Biochemist: The target is the archaeal large ribosomal subunit protein uL29: MAIIRKSELKVIKVEEASNKLVELKKELMKYNAQIAIGTVPENAGKIREIKKTIARLNNKIMEAEKKR

The starting antibody Fv, numbered sequentially along its heavy (HC) and light (LC) chains, is: VH: EVQLVESGGGLVQPGGSLRLSCSASGFFFHIREMHWVRQVPGKGLVWISFTNQDGSDKAYADSVRGRFIISRDNAKNTLYLEMNNLRGEDTAVYYCARGLMNLDDWGQGTLVTVSS VL: DIQLTQSPDSLAVSLGERATINCKSSQSLDNGFQAPDGLNWYQQRPGQPPRLLIHWASDRASGVPDRFSGSGFGTDFTLTITSLQAEDVAIYYCQQSNVDPWTFGQGTKLEIK

Folding the sequences together gives this model.
Amino acid sequence: MAIIRKSELKVIKVEEASNKLVELKKELMKYNAQIAIGTVPENAGKIREIKKTIARLNNKIMEAEKKR
Amino acid sequence: EVQLVESGGGLVQPGGSLRLSCSASGFFFHIREMHWVRQVPGKGLVWISFTNQDGSDKAYADSVRGRFIISRDNAKNTLYLEMNNLRGEDTAVYYCARGLMNLDDWGQGTLVTVSS
Amino acid sequence: DIQLTQSPDSLAVSLGERATINCKSSQSLDNGFQAPDGLNWYQQRPGQPPRLLIHWASDRASGVPDRFSGSGFGTDFTLTITSLQAEDVAIYYCQQSNVDPWTFGQGTKLEIK
């Protein structure tokens, strides 16, 4: 299940994208800490989706920056 | 084009203070996380500190915690590092860098020399 | 703290040949699915600041030639440079951003033989 739908991504503003990136980074770091102490996160599939969403949001911000 | 330009380095005595600046252009500074990384001449890279977009979340390497203060002024597109109670081991080139999960742009660095 | 150990400390490779640099992490960086998280590679040419080459262990940064590639998982990661060119003379660093504090490997110096 996608964290951000394609249609939402299309219209997201850079400020919203940045705030979402901060949330996703915090969530990913929480999973990494769980793994570091030897536990397996229950929702490991979400980790992959978080990484994918971070990439999509970063691309959106970079696109906007190229346009000025 | 992304540009990061550090300034404020120089020679300072042990126990002294120095304030570094990093002027940013070519990207939306106010929505990007920023970092300081240092490099002792002839040695490797060491991460020092980061701040999130609005300065509300900050972190420091143990070696500088309590002595260095990272801050940013988004109206001026500028990142700062206030360095207090400087020691010989703080002698290094200091880089500002941008990134969330990596460091995708770096400045040219500014040299800080702490010597009696 | 996660310690990153690079090998070799230095190497010399003939132009056009392949260079291989290894990075070993004191703790696994693998979080279980599909790409190791937070393992990055940087190039630092003489007199220049570092430049991001690879992030997420294997993804090339924008503008990086495809002769640079990253691979690996868990504790063992590799930077490979094919068709080595003169401008590839540099020190290469791996770096992890999985766990605070962020840490770098000690660097690997690449020279032309």

Structural biologist: All structures and binding changes here are computed predictions, not laboratory measurements.

Biochemist: Is it correct that HC Phe27→Leu with LC Asp30→Lys outperforms the starting design, our reference? The phenylalanine, in CDR-H1, rests against target Glu65; the aspartate, in CDR-L1, grazes target Ile35.

Structural biologist: No, it is predicted to underperform by a wide margin. This candidate cannot be placed reliably on the target, so contacts offer no explanation.

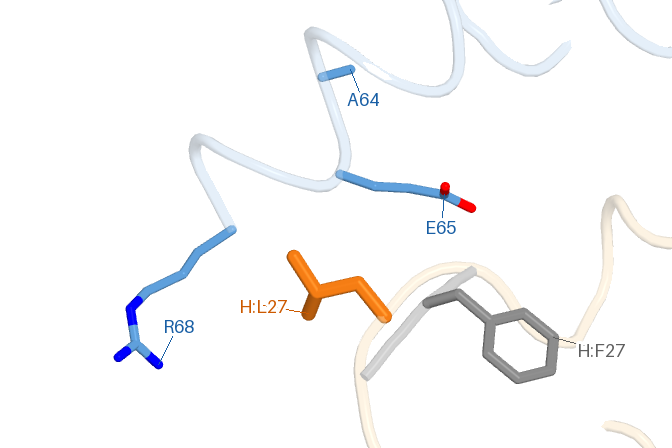
HC Phe27→Leu, overlaid on the reference pose near target Ala64, Glu65 and Arg68, with the old side chain gray, the new orange and target residues blue. Here and below, any dashes link polar atoms that lie close in one sampled model; only those that persist from model to model count as bonds in the text.

Biochemist: Would HC Phe27→Val with HC Phe28→Leu hold the target more firmly? Beside HC Phe27, HC Phe28 lies against target Val14, Ala64, Glu65 and Arg68, its backbone hydrogen-bonding to that glutamate.

Structural biologist: No, less firmly in the prediction, and the pose is uncertain. Removing two neighboring rings may sacrifice too much packing surface.

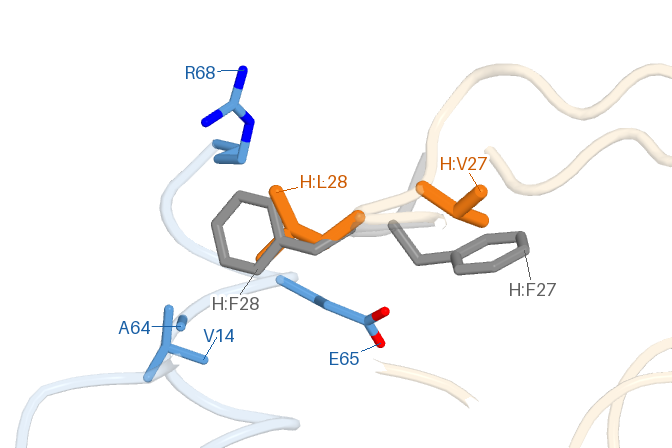
HC Phe27→Val and HC Phe28→Leu near target Val14, Ala64, Glu65 and Arg68.

Biochemist: HC His30 hydrogen-bonds to target Glu15. Does HC His30→Lys, with LC Asp30→Tyr near target Ile35, enhance binding?

Structural biologist: No, it reduces predicted binding. Lysine could in principle pair with glutamate, but there is no dependable pose to interpret.

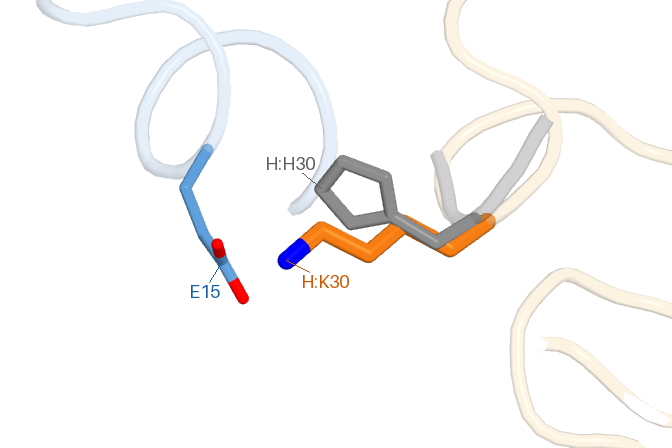
HC His30→Lys beside target Glu15.

Biochemist: Does LC Gly38→Asp with LC Asn98→Leu outperform the reference? The CDR-L1 glycine makes no stable contact, while the CDR-L3 asparagine's backbone hydrogen-bonds to target Asn32.

Structural biologist: Yes, it is predicted to, and it becomes the reference. The aspartate forms a salt bridge with target Lys51, and the leucine keeps the backbone bond while packing against target Asn32. Charge pairing and added packing probably outweigh two lost hydrogen bonds to target Ser18, though neither substitution can be credited alone.

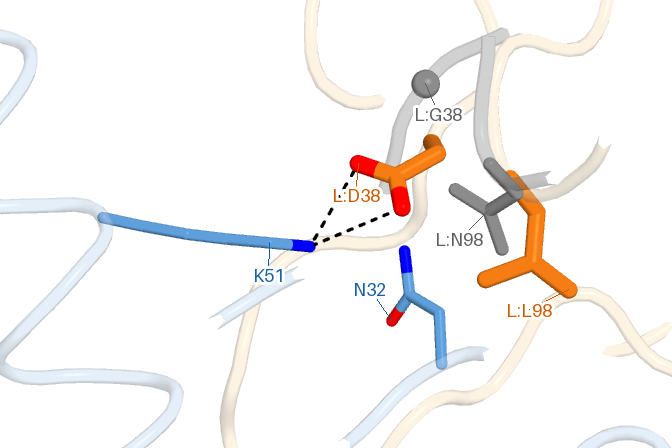
LC Asn98→Leu and LC Gly38→Asp with target Asn32 and Lys51.

Biochemist: Would HC Phe27→Ile with LC Ala35→Ser give a firmer hold? The ring meets target Glu65, and the CDR-L1 alanine meets target Ile47 and Arg48.

Structural biologist: No, the modelled hold is far weaker. Isoleucine still reaches target Glu65, but serine loses target Ile47. A hydroxyl may suit that nonpolar neighbor poorly, and a branched chain may be a poor substitute for a flat ring.

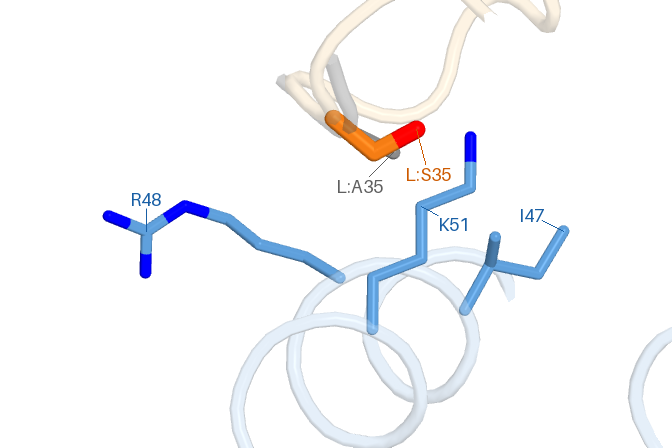
LC Ala35→Ser near target Ile47, Arg48 and Lys51.

Biochemist: Does HC Ile31→Val with HC Leu100→Phe enhance binding? The isoleucine touches target Ser18 and Ile61; the leucine, in CDR-H3, meets target Lys25 through packing and a backbone hydrogen bond.

Structural biologist: Yes, it enhances predicted binding, and both carry forward. Valine adds target Val14. Phenylalanine loses the backbone bond but spans target Leu21, Lys25 and Ile54, plausibly filling a hydrophobic patch between helices more completely.

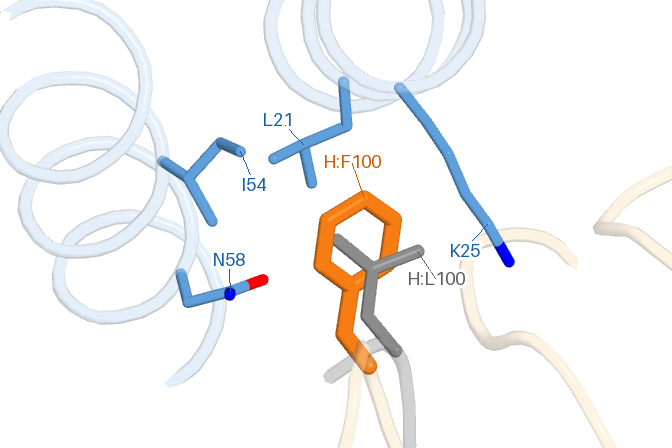
HC Leu100→Phe among target Leu21, Lys25, Ile54 and Asn58.

Biochemist: Is it correct that HC Met101→Phe with LC Asp100→Tyr outperforms this reference? The methionine touches target Leu28, and the CDR-L3 aspartate has no consistent partner.

Structural biologist: Correct, according to the prediction, so this candidate becomes the reference. Phenylalanine contacts target Lys25, Leu28, Met29 and Ile54. Tyrosine lies against target Lys25 and Met29 and hydrogen-bonds to the lysine. Together the rings probably bury more nonpolar surface, including the lysine's hydrocarbon stem.

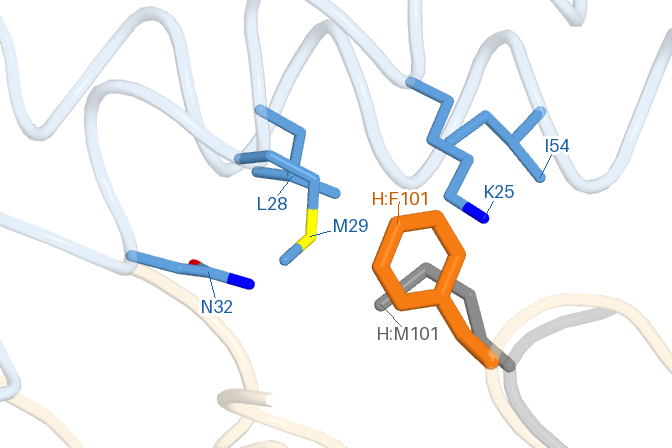
HC Met101→Phe among target Lys25, Leu28, Met29, Asn32 and Ile54.

Biochemist: Would HC Phe27→Tyr, against target Glu65, with LC Asn31→Asp hold more firmly? The asparagine now only brushes target Ile35 and Ala44.

Structural biologist: No, it is expected to hold about as firmly, so the reference stays. Tyrosine keeps the packing and adds a backbone hydrogen bond to target Arg68; aspartate settles against target Ile35 and Ile47. Retaining a ring may explain the tolerance, but the extra contacts bring no clear gain.

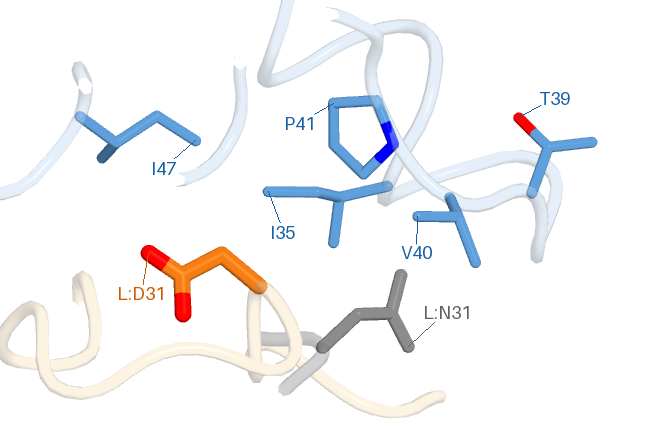
LC Asn31→Asp near target Ile35, Thr39, Val40, Pro41 and Ile47.

Biochemist: Does HC Phe28→Arg with HC Gln53→Leu enhance binding? The ring spans target Val14, Ala64, Glu65 and Arg68; the CDR-H2 glutamine skims target Ser18, Leu21 and Val22.

Structural biologist: No, predicted binding falls sharply. Leucine gains packing on target Ser18 and Val22, but arginine keeps only target Val14 and the backbone bond to Glu65. Lost packing, and a positive charge near target Arg68, are plausible causes.

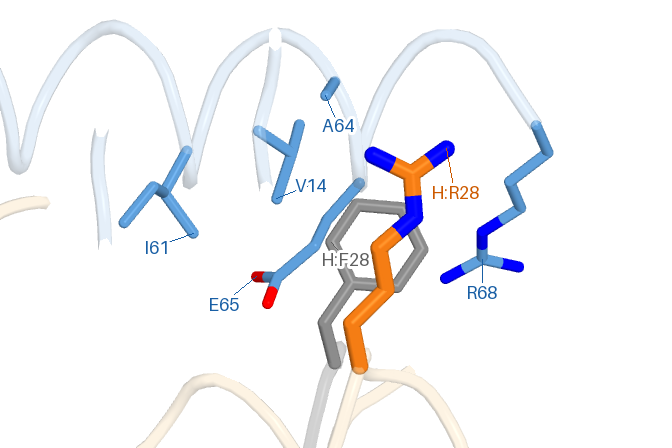
HC Phe28→Arg near target Val14, Ile61, Ala64, Glu65 and Arg68.

Biochemist: Does HC Phe27→Trp with LC Asp38→Gln outperform the reference? The old residues supply packing on target Glu65 and the salt bridge to target Lys51, respectively.

Structural biologist: No, it is predicted to underperform. Tryptophan keeps its packing and adds a backbone bond to target Arg68. Glutamine touches target Lys51 but, being neutral, cannot form the salt bridge, which is the likelier cost.

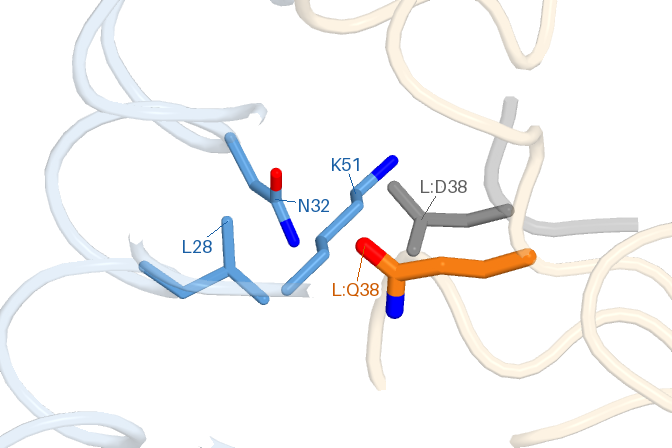
LC Asp38→Gln near target Leu28, Asn32 and Lys51.

Biochemist: Would the reversions HC Phe100→Leu and LC Asp38→Gly hold more firmly? They replace the ring on target Leu21, Lys25 and Ile54 and the charge opposite target Lys51.

Structural biologist: No, less firmly, as modelled. Leucine reaches only target Lys25, and glycine makes no lasting contact. Reduced hydrophobic coverage and the missing charge pair may both contribute.

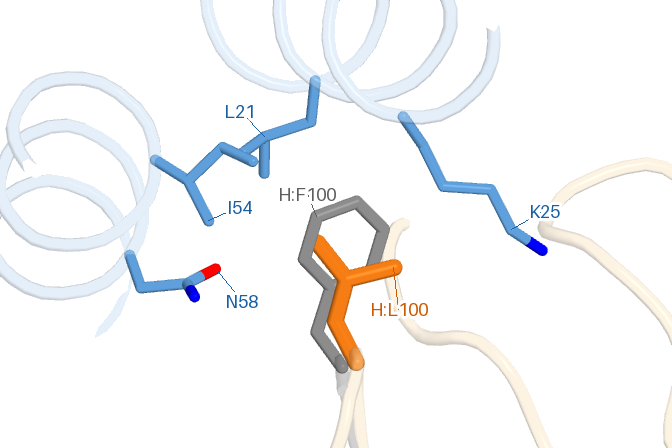
HC Phe100→Leu among target Leu21, Lys25, Ile54 and Asn58.

Biochemist: Does HC Phe27→Trp, at target Glu65, enhance binding when paired with HC Val31→Thr? The valine contacts target Val14, Ser18 and Ile61.

Structural biologist: No, predicted binding is essentially unaltered, and neither is kept. Tryptophan only grazes target Glu65 and Arg68, while threonine, shaped much like valine, retains target Ser18 and Ile61. Tryptophan's apparent tolerance here points toward LC Asp38→Gln as the liability in its earlier pairing.

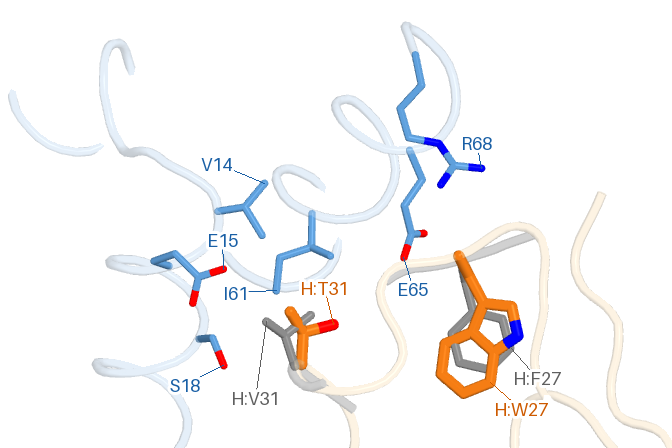
HC Val31→Thr and HC Phe27→Trp near target Val14, Ser18, Ile61, Glu65 and Arg68.

Biochemist: Is it correct that LC Leu29→Ile with LC Trp56→Tyr outperforms the reference? The leucine brushes target Ile35; the CDR-L2 tryptophan covers target Lys51 and Ile54.

Structural biologist: No, computed performance is on par, so the reference stands. Isoleucine remains peripheral, and tyrosine keeps target Lys51 but loses Ile54. A smaller aromatic ring seems sufficient there.

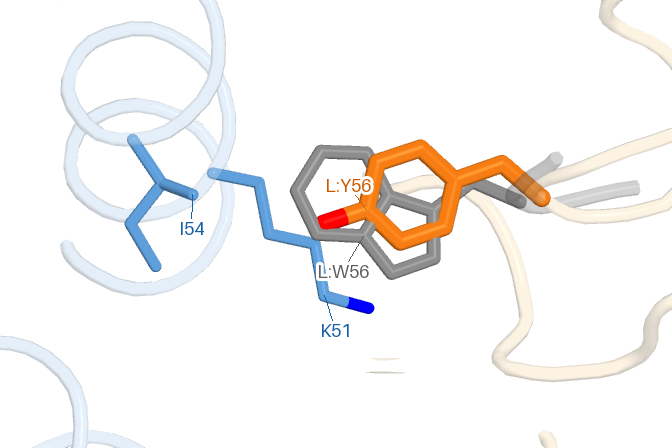
LC Trp56→Tyr beside target Lys51 and Ile54.

Biochemist: Would HC Phe28→Asn with LC Leu98→Asn tighten the hold? The phenylalanine sits between target Val14 and the target's C-terminal end; the leucine now covers target Asn32, Ile35 and Ala36.

Structural biologist: No, the predicted hold loosens. Both backbone hydrogen bonds survive, but HC Asn28 loses the ring's packing, and LC Asn98 contacts only target Asn32, albeit with an extra hydrogen bond. Small polar side chains apparently cannot replace the nonpolar contact at one or both sites.

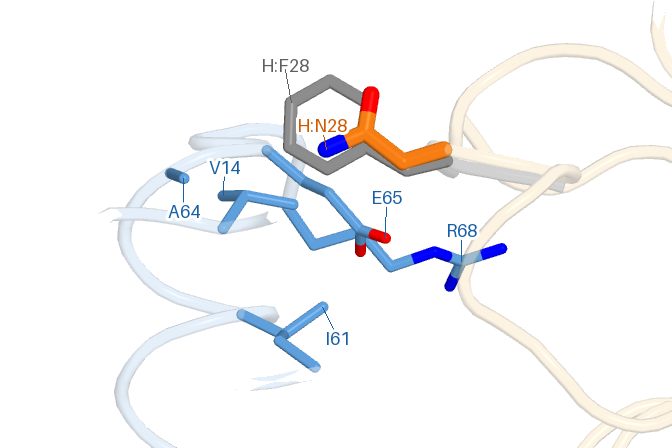
HC Phe28→Asn near target Val14, Ile61, Ala64, Glu65 and Arg68.

Biochemist: Does LC Asp38→Gly with LC Leu98→Tyr enhance binding? That changes the partner of target Lys51 and the same leucine over target Asn32, Ile35 and Ala36.

Structural biologist: No, it greatly reduces predicted binding. The salt bridge disappears, and tyrosine keeps only its contacts with target Asn32. LC Ala35 also loses target Ile47 and Arg48, suggesting that the light chain seats less well.

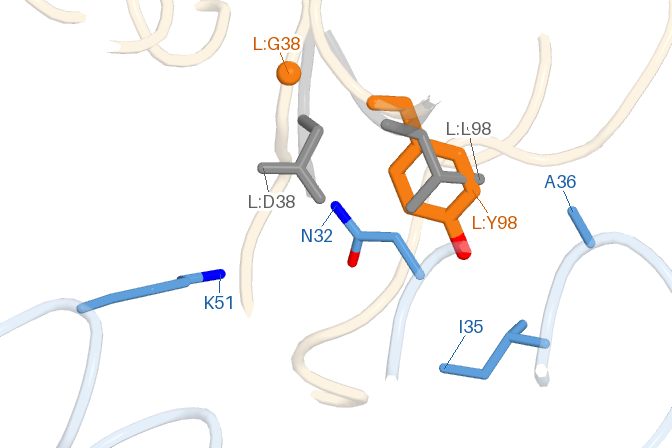
LC Leu98→Tyr and LC Asp38→Gly with target Asn32, Ile35, Ala36 and Lys51.

Biochemist: Does HC Phe28→Leu with LC Asp30→Met outperform the reference? Again the ring meets target Val14, Ala64, Glu65 and Arg68, while the aspartate hardly reaches target Ile35.

Structural biologist: No, it is predicted to be on par and is not adopted. Leucine preserves everything except target Ala64, and methionine stays marginal. A sizeable nonpolar residue seems enough at HC 28, which casts suspicion on HC Phe27→Val in the earlier pairing, although the background differs.

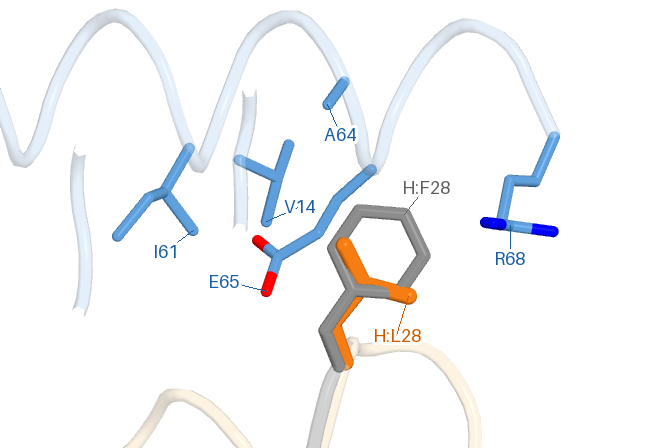
HC Phe28→Leu near target Val14, Ile61, Ala64, Glu65 and Arg68.

Biochemist: Would HC Gly26→Met with LC Ser28→Tyr hold more firmly? The old residues lightly touch target Arg68 and Ile35, respectively.

Structural biologist: No, about as firmly in the prediction, so neither carries forward. Methionine finds no stable partner and tyrosine only skims target Ile35, probably because both sit at the rim of the interface.

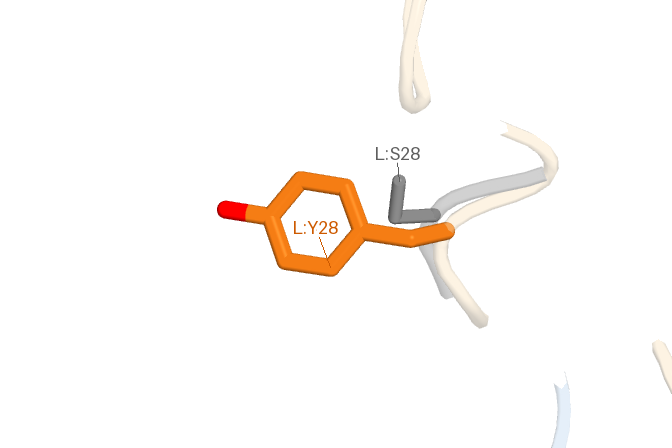
LC Ser28→Tyr, with no target residue close enough to be drawn.

Biochemist: Which design is best overall?

Structural biologist: The one combining HC Ile31→Val, Leu100→Phe and Met101→Phe with LC Gly38→Asp, Asn98→Leu and Asp100→Tyr. It is predicted to bind far better than the start, with a confidently modelled interface: VH: EVQLVESGGGLVQPGGSLRLSCSASGFFFHVREMHWVRQVPGKGLVWISFTNQDGSDKAYADSVRGRFIISRDNAKNTLYLEMNNLRGEDTAVYYCARGFFNLDDWGQGTLVTVSS VL: DIQLTQSPDSLAVSLGERATINCKSSQSLDNGFQAPDDLNWYQQRPGQPPRLLIHWASDRASGVPDRFSGSGFGTDFTLTITSLQAEDVAIYYCQQSLVYPWTFGQGTKLEIK

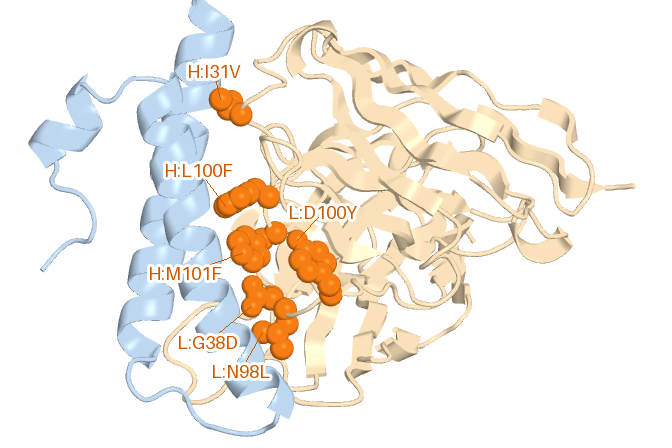
The final complex, with the target pale blue, the binder pale orange and side chains that differ from the start as orange spheres.

Biochemist: What does this target want from a binder?

Structural biologist: The predictions favor broad nonpolar coverage of its helices, with partners for its charges. Because substitutions come in pairs, each position's role is an inference.

At the center, they favor aromatic rings at HC 100, HC 101 and LC 100, covering target Leu21, Lys25, Leu28, Met29 and Ile54. Alongside, they favor aspartate at LC 38 for target Lys51 and leucine at LC 98 for target Asn32, Ile35 and Ala36. Near target Glu65, HC 27 appears to need a ring and HC 28 a substantial hydrophobic side chain, while HC 31 accepts valine or threonine against target Ser18 and Ile61. HC Arg32 and HC Glu33 form salt bridges with target Glu65 and Lys25, respectively, though no candidate varies them.

The predictions disfavor candidates with an aliphatic residue at HC 27, arginine or asparagine at HC 28, serine at LC 35, a neutral residue at LC 38, or asparagine or tyrosine at LC 98. Extra bulk at the rim, at HC 26 and LC 28, brings no expected gain.